Tuning a nanobody against a DUF1798 family protein

The starting design is a 118-residue nanobody that sits against helices and neighbouring loops of a DUF1798 family protein from Staphylococcus massiliensis. All structures and binding effects here are inferred by computation, not observed. Numbering runs sequentially along each chain, with no antibody scheme.

Target: MDRHVLKELQVILDEIFQRFTSSKEGHAYDFYKEVVPYTKEVDAKLDLLIEEKQNIVELPYMNPMKFDNFIEHFKELTVECHFDKSRKLFIEKHKAVTYDLNYIQQHLGDIDV

Starting nanobody: QVQLVESGGGLVQAGGSLRLSCAASGSISSLRFMGWYRQAPGKERELVAAILIRSGSIYYADSVKGRFTISRDNAKNTVYLQMNSLKPEDTAVYYCAALGSRTSELYWGQGTQVTVSS

Computed backbone of the complex, before any changes:
Amino acid sequence: MDRHVLKELQVILDEIFQRFTSSKEGHAYDFYKEVVPYTKEVDAKLDLLIEEKQNIVELPYMNPMKFDNFIEHFKELTVECHFDKSRKLFIEKHKAVTYDLNYIQQHLGDIDV
Amino acid sequence: QVQLVESGGGLVQAGGSLRLSCAASGSISSLRFMGWYRQAPGKERELVAAILIRSGSIYYADSVKGRFTISRDNAKNTVYLQMNSLKPEDTAVYYCAALGSRTSELYWGQGTQVTVSS
Repeated sequence: MDRHVLKELQVILDEIFQRFTSSKEGHAYDFYKEVVPYTKEVDAKLDLLIEEKQNIVELPYMNPMKFDNFIEHFKELTVECHFDKSRKLFIEKHKAVTYDLNYIQQHLGDIDV
Repeated sequence: QVQLVESGGGLVQAGGSLRLSCAASGSISSLRFMGWYRQAPGKERELVAAILIRSGSIYYADSVKGRFTISRDNAKNTVYLQMNSLKPEDTAVYYCAALGSRTSELYWGQGTQVTVSS
């Protein structure tokens, strides 16, 4: 698998947090011109990770349900970060997705052998 | 495929109210978002109100905050837009829209005319 995709997704999680902060400060994102293209860009990178599902679910403490929830929550963040949403709920989801992505990045080399 | 059908448009006097409905059918379990856009003659479509399907988070354009309310009936796969204190500048074709989860494709209804007379 291309490890650059994992690094790009980590950068995207940072961008998602920056967009959330901007939205909470009153910046309005145009849904058609800004949000939809953003979701398409991120979905394309997530599809590359989804192609590796069989390998990723074999990692310790991973399973198909946890992987599917991670992907779903990641996709939710790409839209939710553009709305005035509860800071607590957003931050909790962002932390969980970040943890799962970091876990995959750290341990994926353990199964490429 | 998702199909969207709007209803509830019409002619109303300024200060009046209308309620729009958008019924979704087809493969609806794959939606991320539903909402309402409007387009006045000679202008671009603008997002009016939206609801995120899983979280229930709601967005309103600044021009309609406090006057319009979006809601959803999950059992009927229907989104409503309650429009109060209508102004002539609210005159537009109102489109229901939905964002797919898998392809990020926007699905559009055919539109319903709202005309607000002074």

The binder's Phe33, Tyr37, Leu47, Leu106 and Trp108 gather around target Phe31 and Tyr32. In CDR2, Leu52 and Tyr59 cover the area around target Phe83. Salt bridges join binder Arg32 to target Asp43, Glu44 to target Lys33, and Arg54 to target Glu72 and Glu76. In CDR3, Ser104 hydrogen-bonds to target Thr39 and Asp43. Each step mutates the best design so far, called the parent sequence, and is compared with it.

Here tryptophan in place of Phe33 lowers predicted binding. The phenylalanine rests against target Phe31, and the larger ring may not fit there, though the variant has no reliable pose to confirm this.

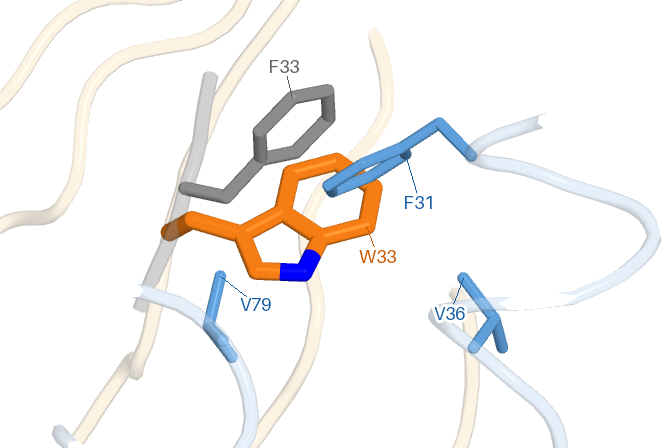
Tryptophan in place of Phe33 near target Phe31, Val36 and Val79, with the old side chain gray, the new one orange and target residues blue. The close-ups each come from a single predicted structure, whose polar contacts are dashed; a bond that most other predictions lack is treated as absent in the text.

The next step puts leucine in place of Ser104, and the predicted outcome is a decline. The modelled complex becomes uncertain. Leucine cannot make serine's side-chain hydrogen bonds to target Thr39 and Asp43, a plausible cost.

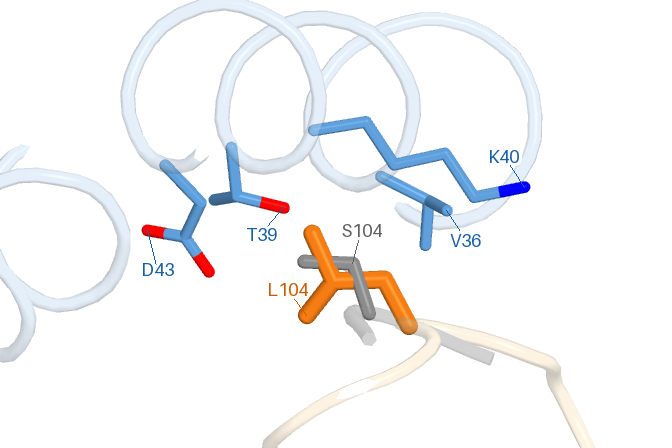
Leucine in place of Ser104, with target Val36, Thr39, Lys40 and Asp43.

Leucine in place of Arg32, with arginine in place of Ser101, is expected to make the binder more potent. Position 32 gives up its salt bridge to target Asp43, and binder Arg54 loses its own to Glu76. However, Arg101 pairs with target Glu72 and hydrogen-bonds to Lys75 through its backbone, where serine only brushed the surface. The positive charge may be better placed here. Both mutations enter the parent sequence.

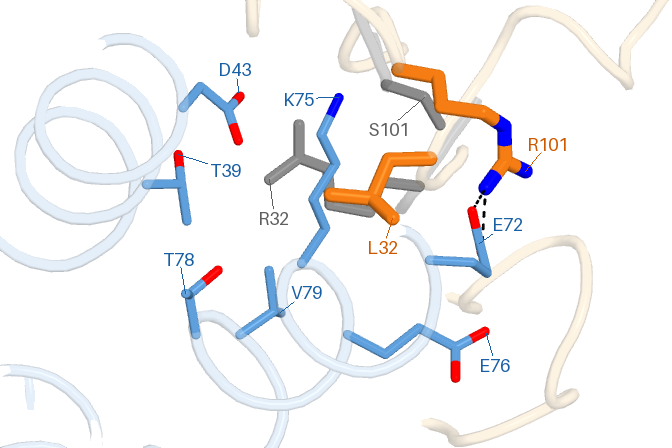
Leucine in place of Arg32 and arginine in place of Ser101, with target residues including Asp43, Glu72 and Lys75.

With phenylalanine in place of Tyr59, predicted binding strength holds. The ring still lies on target Phe83 and adds Glu80, so the hydroxyl seems dispensable in this background. The parent sequence stays as it is.

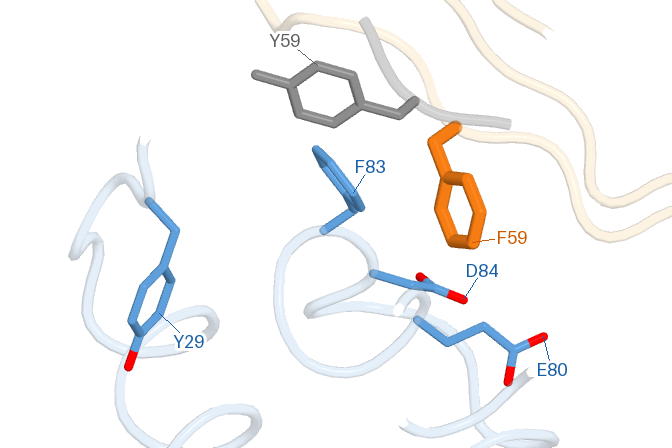
Phenylalanine in place of Tyr59, with target Tyr29, Glu80, Phe83 and Asp84.

For aspartate in place of Gly100 and asparagine in place of both Arg101 and Thr103, the computed outlook is negative. No dependable pose emerges. Removing the salt bridge from Arg101 to target Glu72 is one suspect, but the mutations cannot be separated.

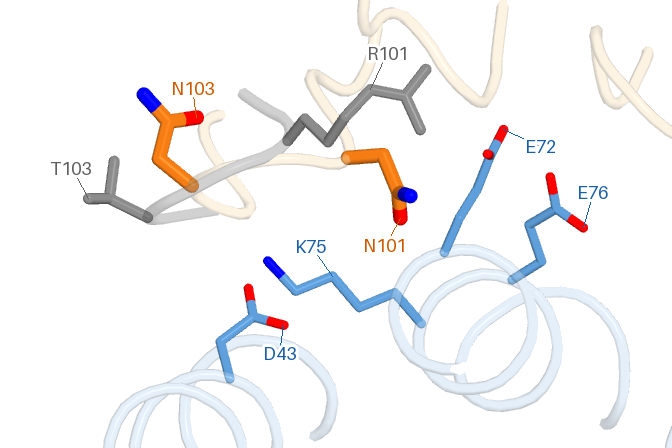
Asparagine in place of Arg101 and Thr103, with target Asp43, Glu72, Lys75 and Glu76.

Together, phenylalanine in place of Ile58, tyrosine in place of Leu99 and lysine in place of Arg102 weaken predicted binding. The original residues only graze the target and the variant's placement is unclear, so the contacts offer no explanation.

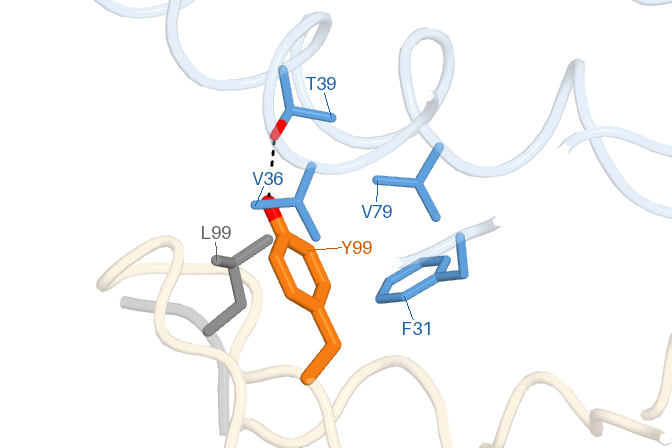
Tyrosine in place of Leu99, with target Phe31, Val36, Thr39 and Val79.

Another step puts threonine in place of Ser57, phenylalanine in place of Tyr59 and alanine in place of Arg102. The predicted result is an improvement. Position 57 loses its hydrogen bonds to target Glu80 and Lys85, but Phe59 packs against both as well as Phe83, and binder Phe33 reaches target Val79 and Phe83. Position 102 stays marginal. Broader packing may outweigh the lost polar contacts, and all three mutations are kept.

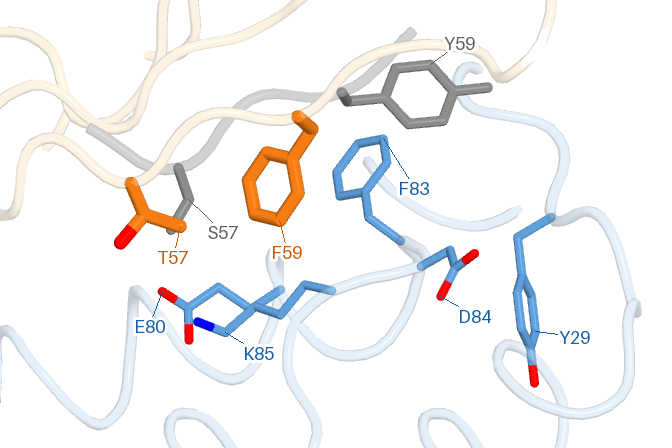
Phenylalanine in place of Tyr59 and threonine in place of Ser57, with target residues including Glu80, Phe83 and Lys85.

Leucine in place of Phe59, isoleucine in place of Leu99 and tyrosine in place of Arg101 leave the binder about equally potent in the model. Leu59 lets go of target Glu80, while Ile99 reaches target Phe31. Tyr101 trades the salt bridge for packing on target Glu72 and Lys75 and a hydrogen bond to the Glu72 backbone. Gains and losses may cancel, and nothing is carried forward.

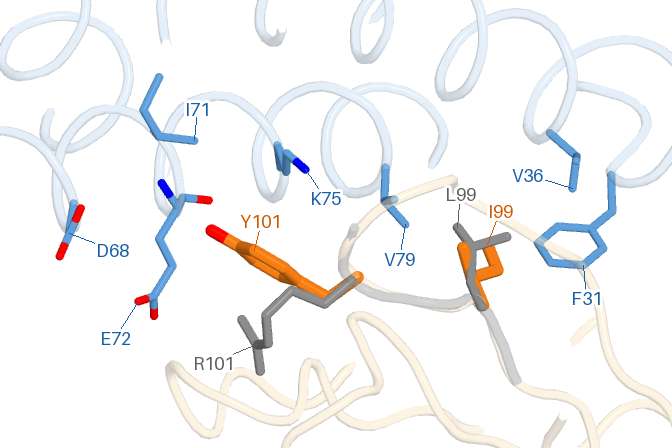
Tyrosine in place of Arg101 and isoleucine in place of Leu99, with target residues including Phe31, Glu72 and Lys75.

With asparagine in place of Ser55, phenylalanine in place of Leu99 and threonine in place of Ser104, predicted binding shrinks sharply. There is no trustworthy pose. Threonine's extra methyl could disturb the hydrogen bonds to target Thr39 and Asp43, or a ring could crowd position 99, but neither is tested alone.

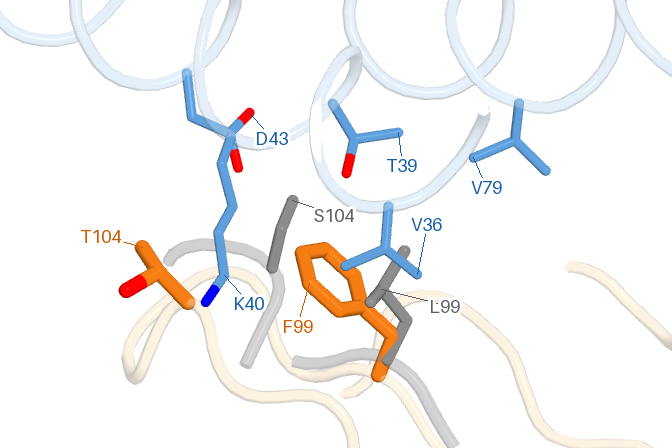
Threonine in place of Ser104 and phenylalanine in place of Leu99, laid onto the earlier design's pose near target Val36, Thr39 and Asp43.

For leucine in place of Phe33 and asparagine in place of Thr103, the computed outlook is positive. Leu33 keeps target Phe31 but releases Val79 and Phe83, and position 103 remains peripheral. The gains appear elsewhere: binder Glu44 recovers an earlier salt bridge to target Lys33, Thr57 bonds to Glu80, and the Ile58 backbone bonds to Lys85. A smaller residue at 33 may let the binder settle differently. The pair is adopted.

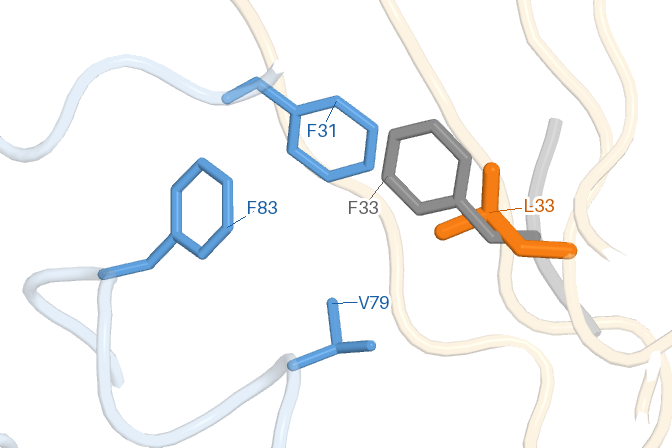
Leucine in place of Phe33, with target Phe31, Val79 and Phe83.

Here arginine in place of Ser30 and threonine in place of Ile58 keep predicted binding steady. Position 30 makes no lasting contact either way, and position 58 holds target Lys85 through its backbone, which either residue can supply. The parent sequence is unchanged.

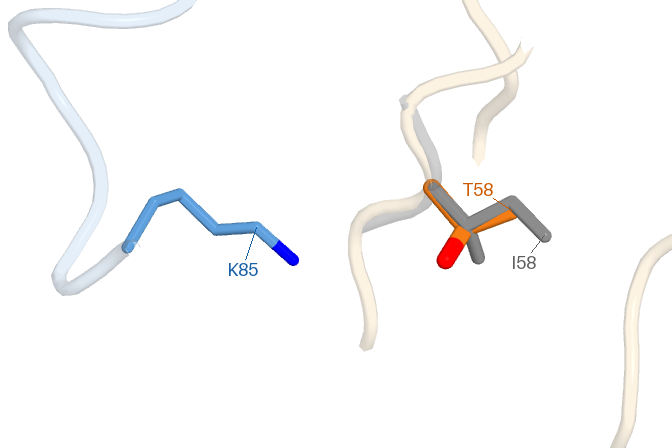
Threonine in place of Ile58, with target Lys85.

The binder next receives phenylalanine in place of Leu31, threonine in place of Ile58 and aspartate in place of Glu105, and the prediction improves. Binder position 31 stays clear of the target, and Thr58 keeps the backbone bond. Asp105 forms a salt bridge with target Lys40 that the longer glutamate did not, a likely but unisolated contributor. All three are kept.

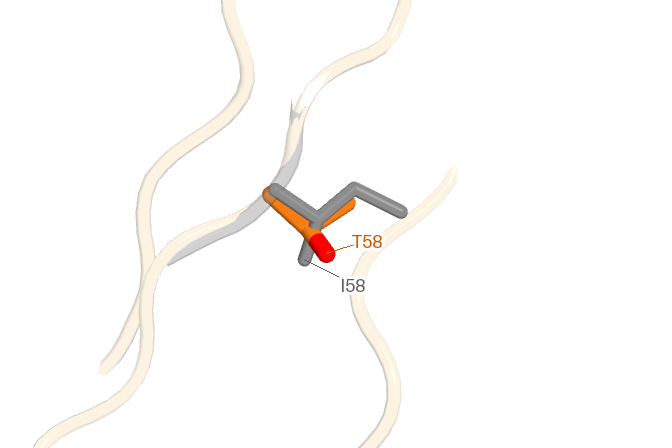
Threonine in place of Ile58, with no target residue close enough to draw.

Tyrosine in place of Phe59 is expected to make the binder far less potent. The tyrosine hydrogen-bonds to target Glu80 but no longer packs on it or on Val79. Since the reverse swap was neutral earlier, the hydroxyl's cost seems to depend on how the surrounding interface has settled.

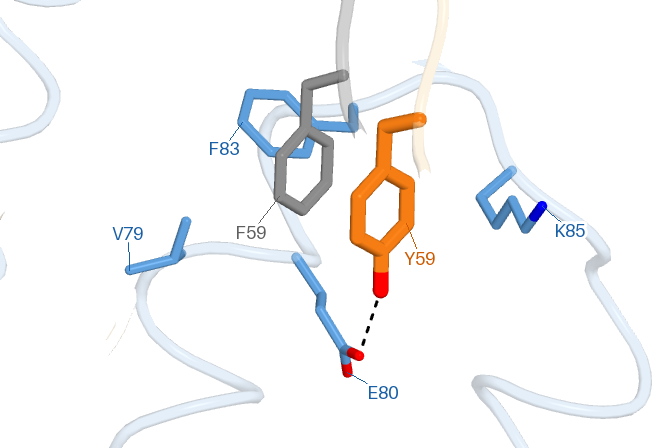
Tyrosine in place of Phe59, with target Val79, Glu80, Phe83 and Lys85.

With asparagine in place of Thr57 and tyrosine in place of Phe59, predicted binding falls. Both new residues hydrogen-bond to target Glu80, yet the ring again loses its packing on Val79 and Glu80. The added bonds apparently do not repay that.

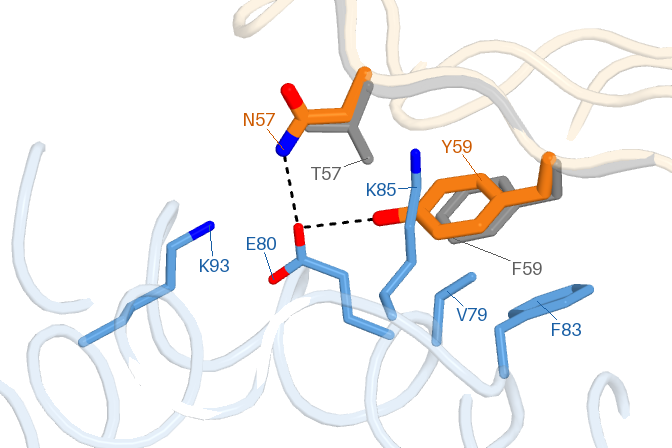
Tyrosine in place of Phe59 and asparagine in place of Thr57, with target residues including Val79, Glu80 and Phe83.

For isoleucine in place of Leu32, the computed outlook is strongly negative. Both pack on target Lys75, and isoleucine even adds Glu76, so the contacts do not explain the drop. Branching next to the backbone might strain CDR1.

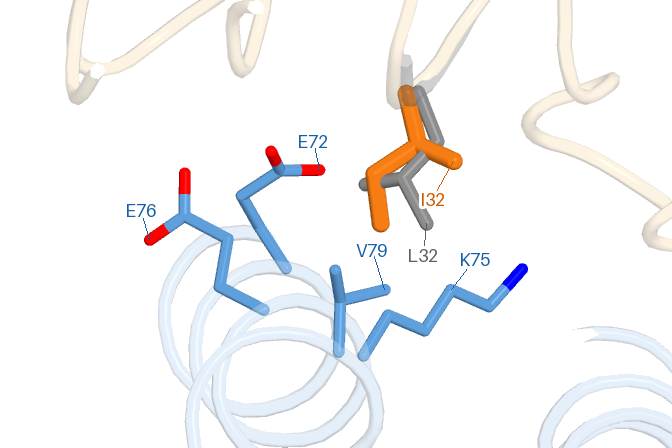
Isoleucine in place of Leu32, with target Glu72, Lys75, Glu76 and Val79.

Here aspartate in place of Gly100 raises predicted binding. Neither residue holds the target, but the backbone of binder Ala102 gains a hydrogen bond to target Lys75, suggesting an effect on the shape of CDR3. The same mutation appeared in an earlier losing trio, which shows how little a group's result says about one member. It is kept.

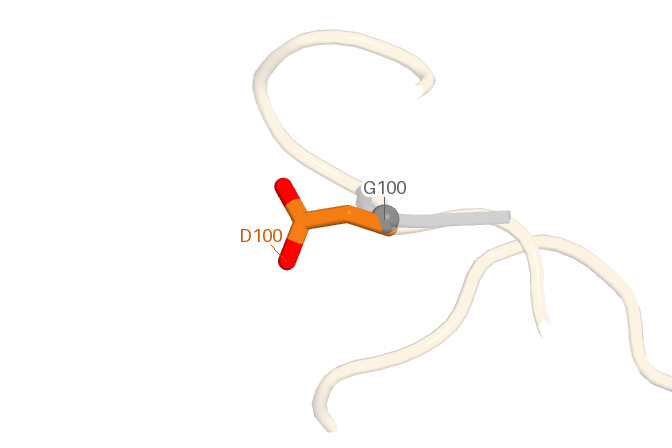
Aspartate in place of Gly100, with no target residue close enough to draw.

This gives the best design overall, with a confidently modelled interface and far better predicted binding than the start.

Final nanobody: QVQLVESGGGLVQAGGSLRLSCAASGSISSFLLMGWYRQAPGKERELVAAILIRSGTTFYADSVKGRFTISRDNAKNTVYLQMNSLKPEDTAVYYCAALDRANSDLYWGQGTQVTVSS

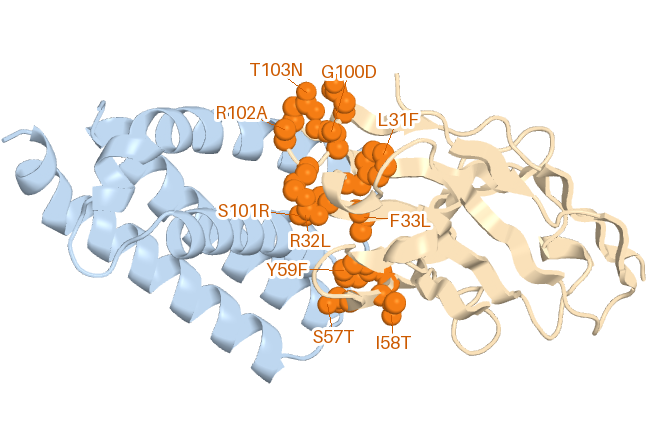
The final complex, with the target pale blue, the binder pale orange and side chains that differ from the start as orange spheres.

The predictions favor hydrophobic cover for target Phe31, Tyr32, Val79 and Phe83. Binder Leu33, Tyr37, Leu47, Leu52, Leu106 and Trp108 supply it, along with phenylalanine at 59, while leucine at 32 rests on target Lys75. Around this they favor well-placed polar partners: a small serine at 104 for target Thr39 and Asp43, aspartate at 105 for Lys40, glutamate at 44 for Lys33, and arginine at 101 for Glu72, although tyrosine there is tolerated alongside other mutations. Aspartate at 100 appears to help indirectly.

The predictions argue against tryptophan at 33, isoleucine at 32, leucine at 104 and, in the refined interface, tyrosine at 59. Rings at 99 and threonine at 104 are suspect too, but appear only in combinations. Near target Glu80, the models favor keeping the packing over trading it for hydrogen bonds.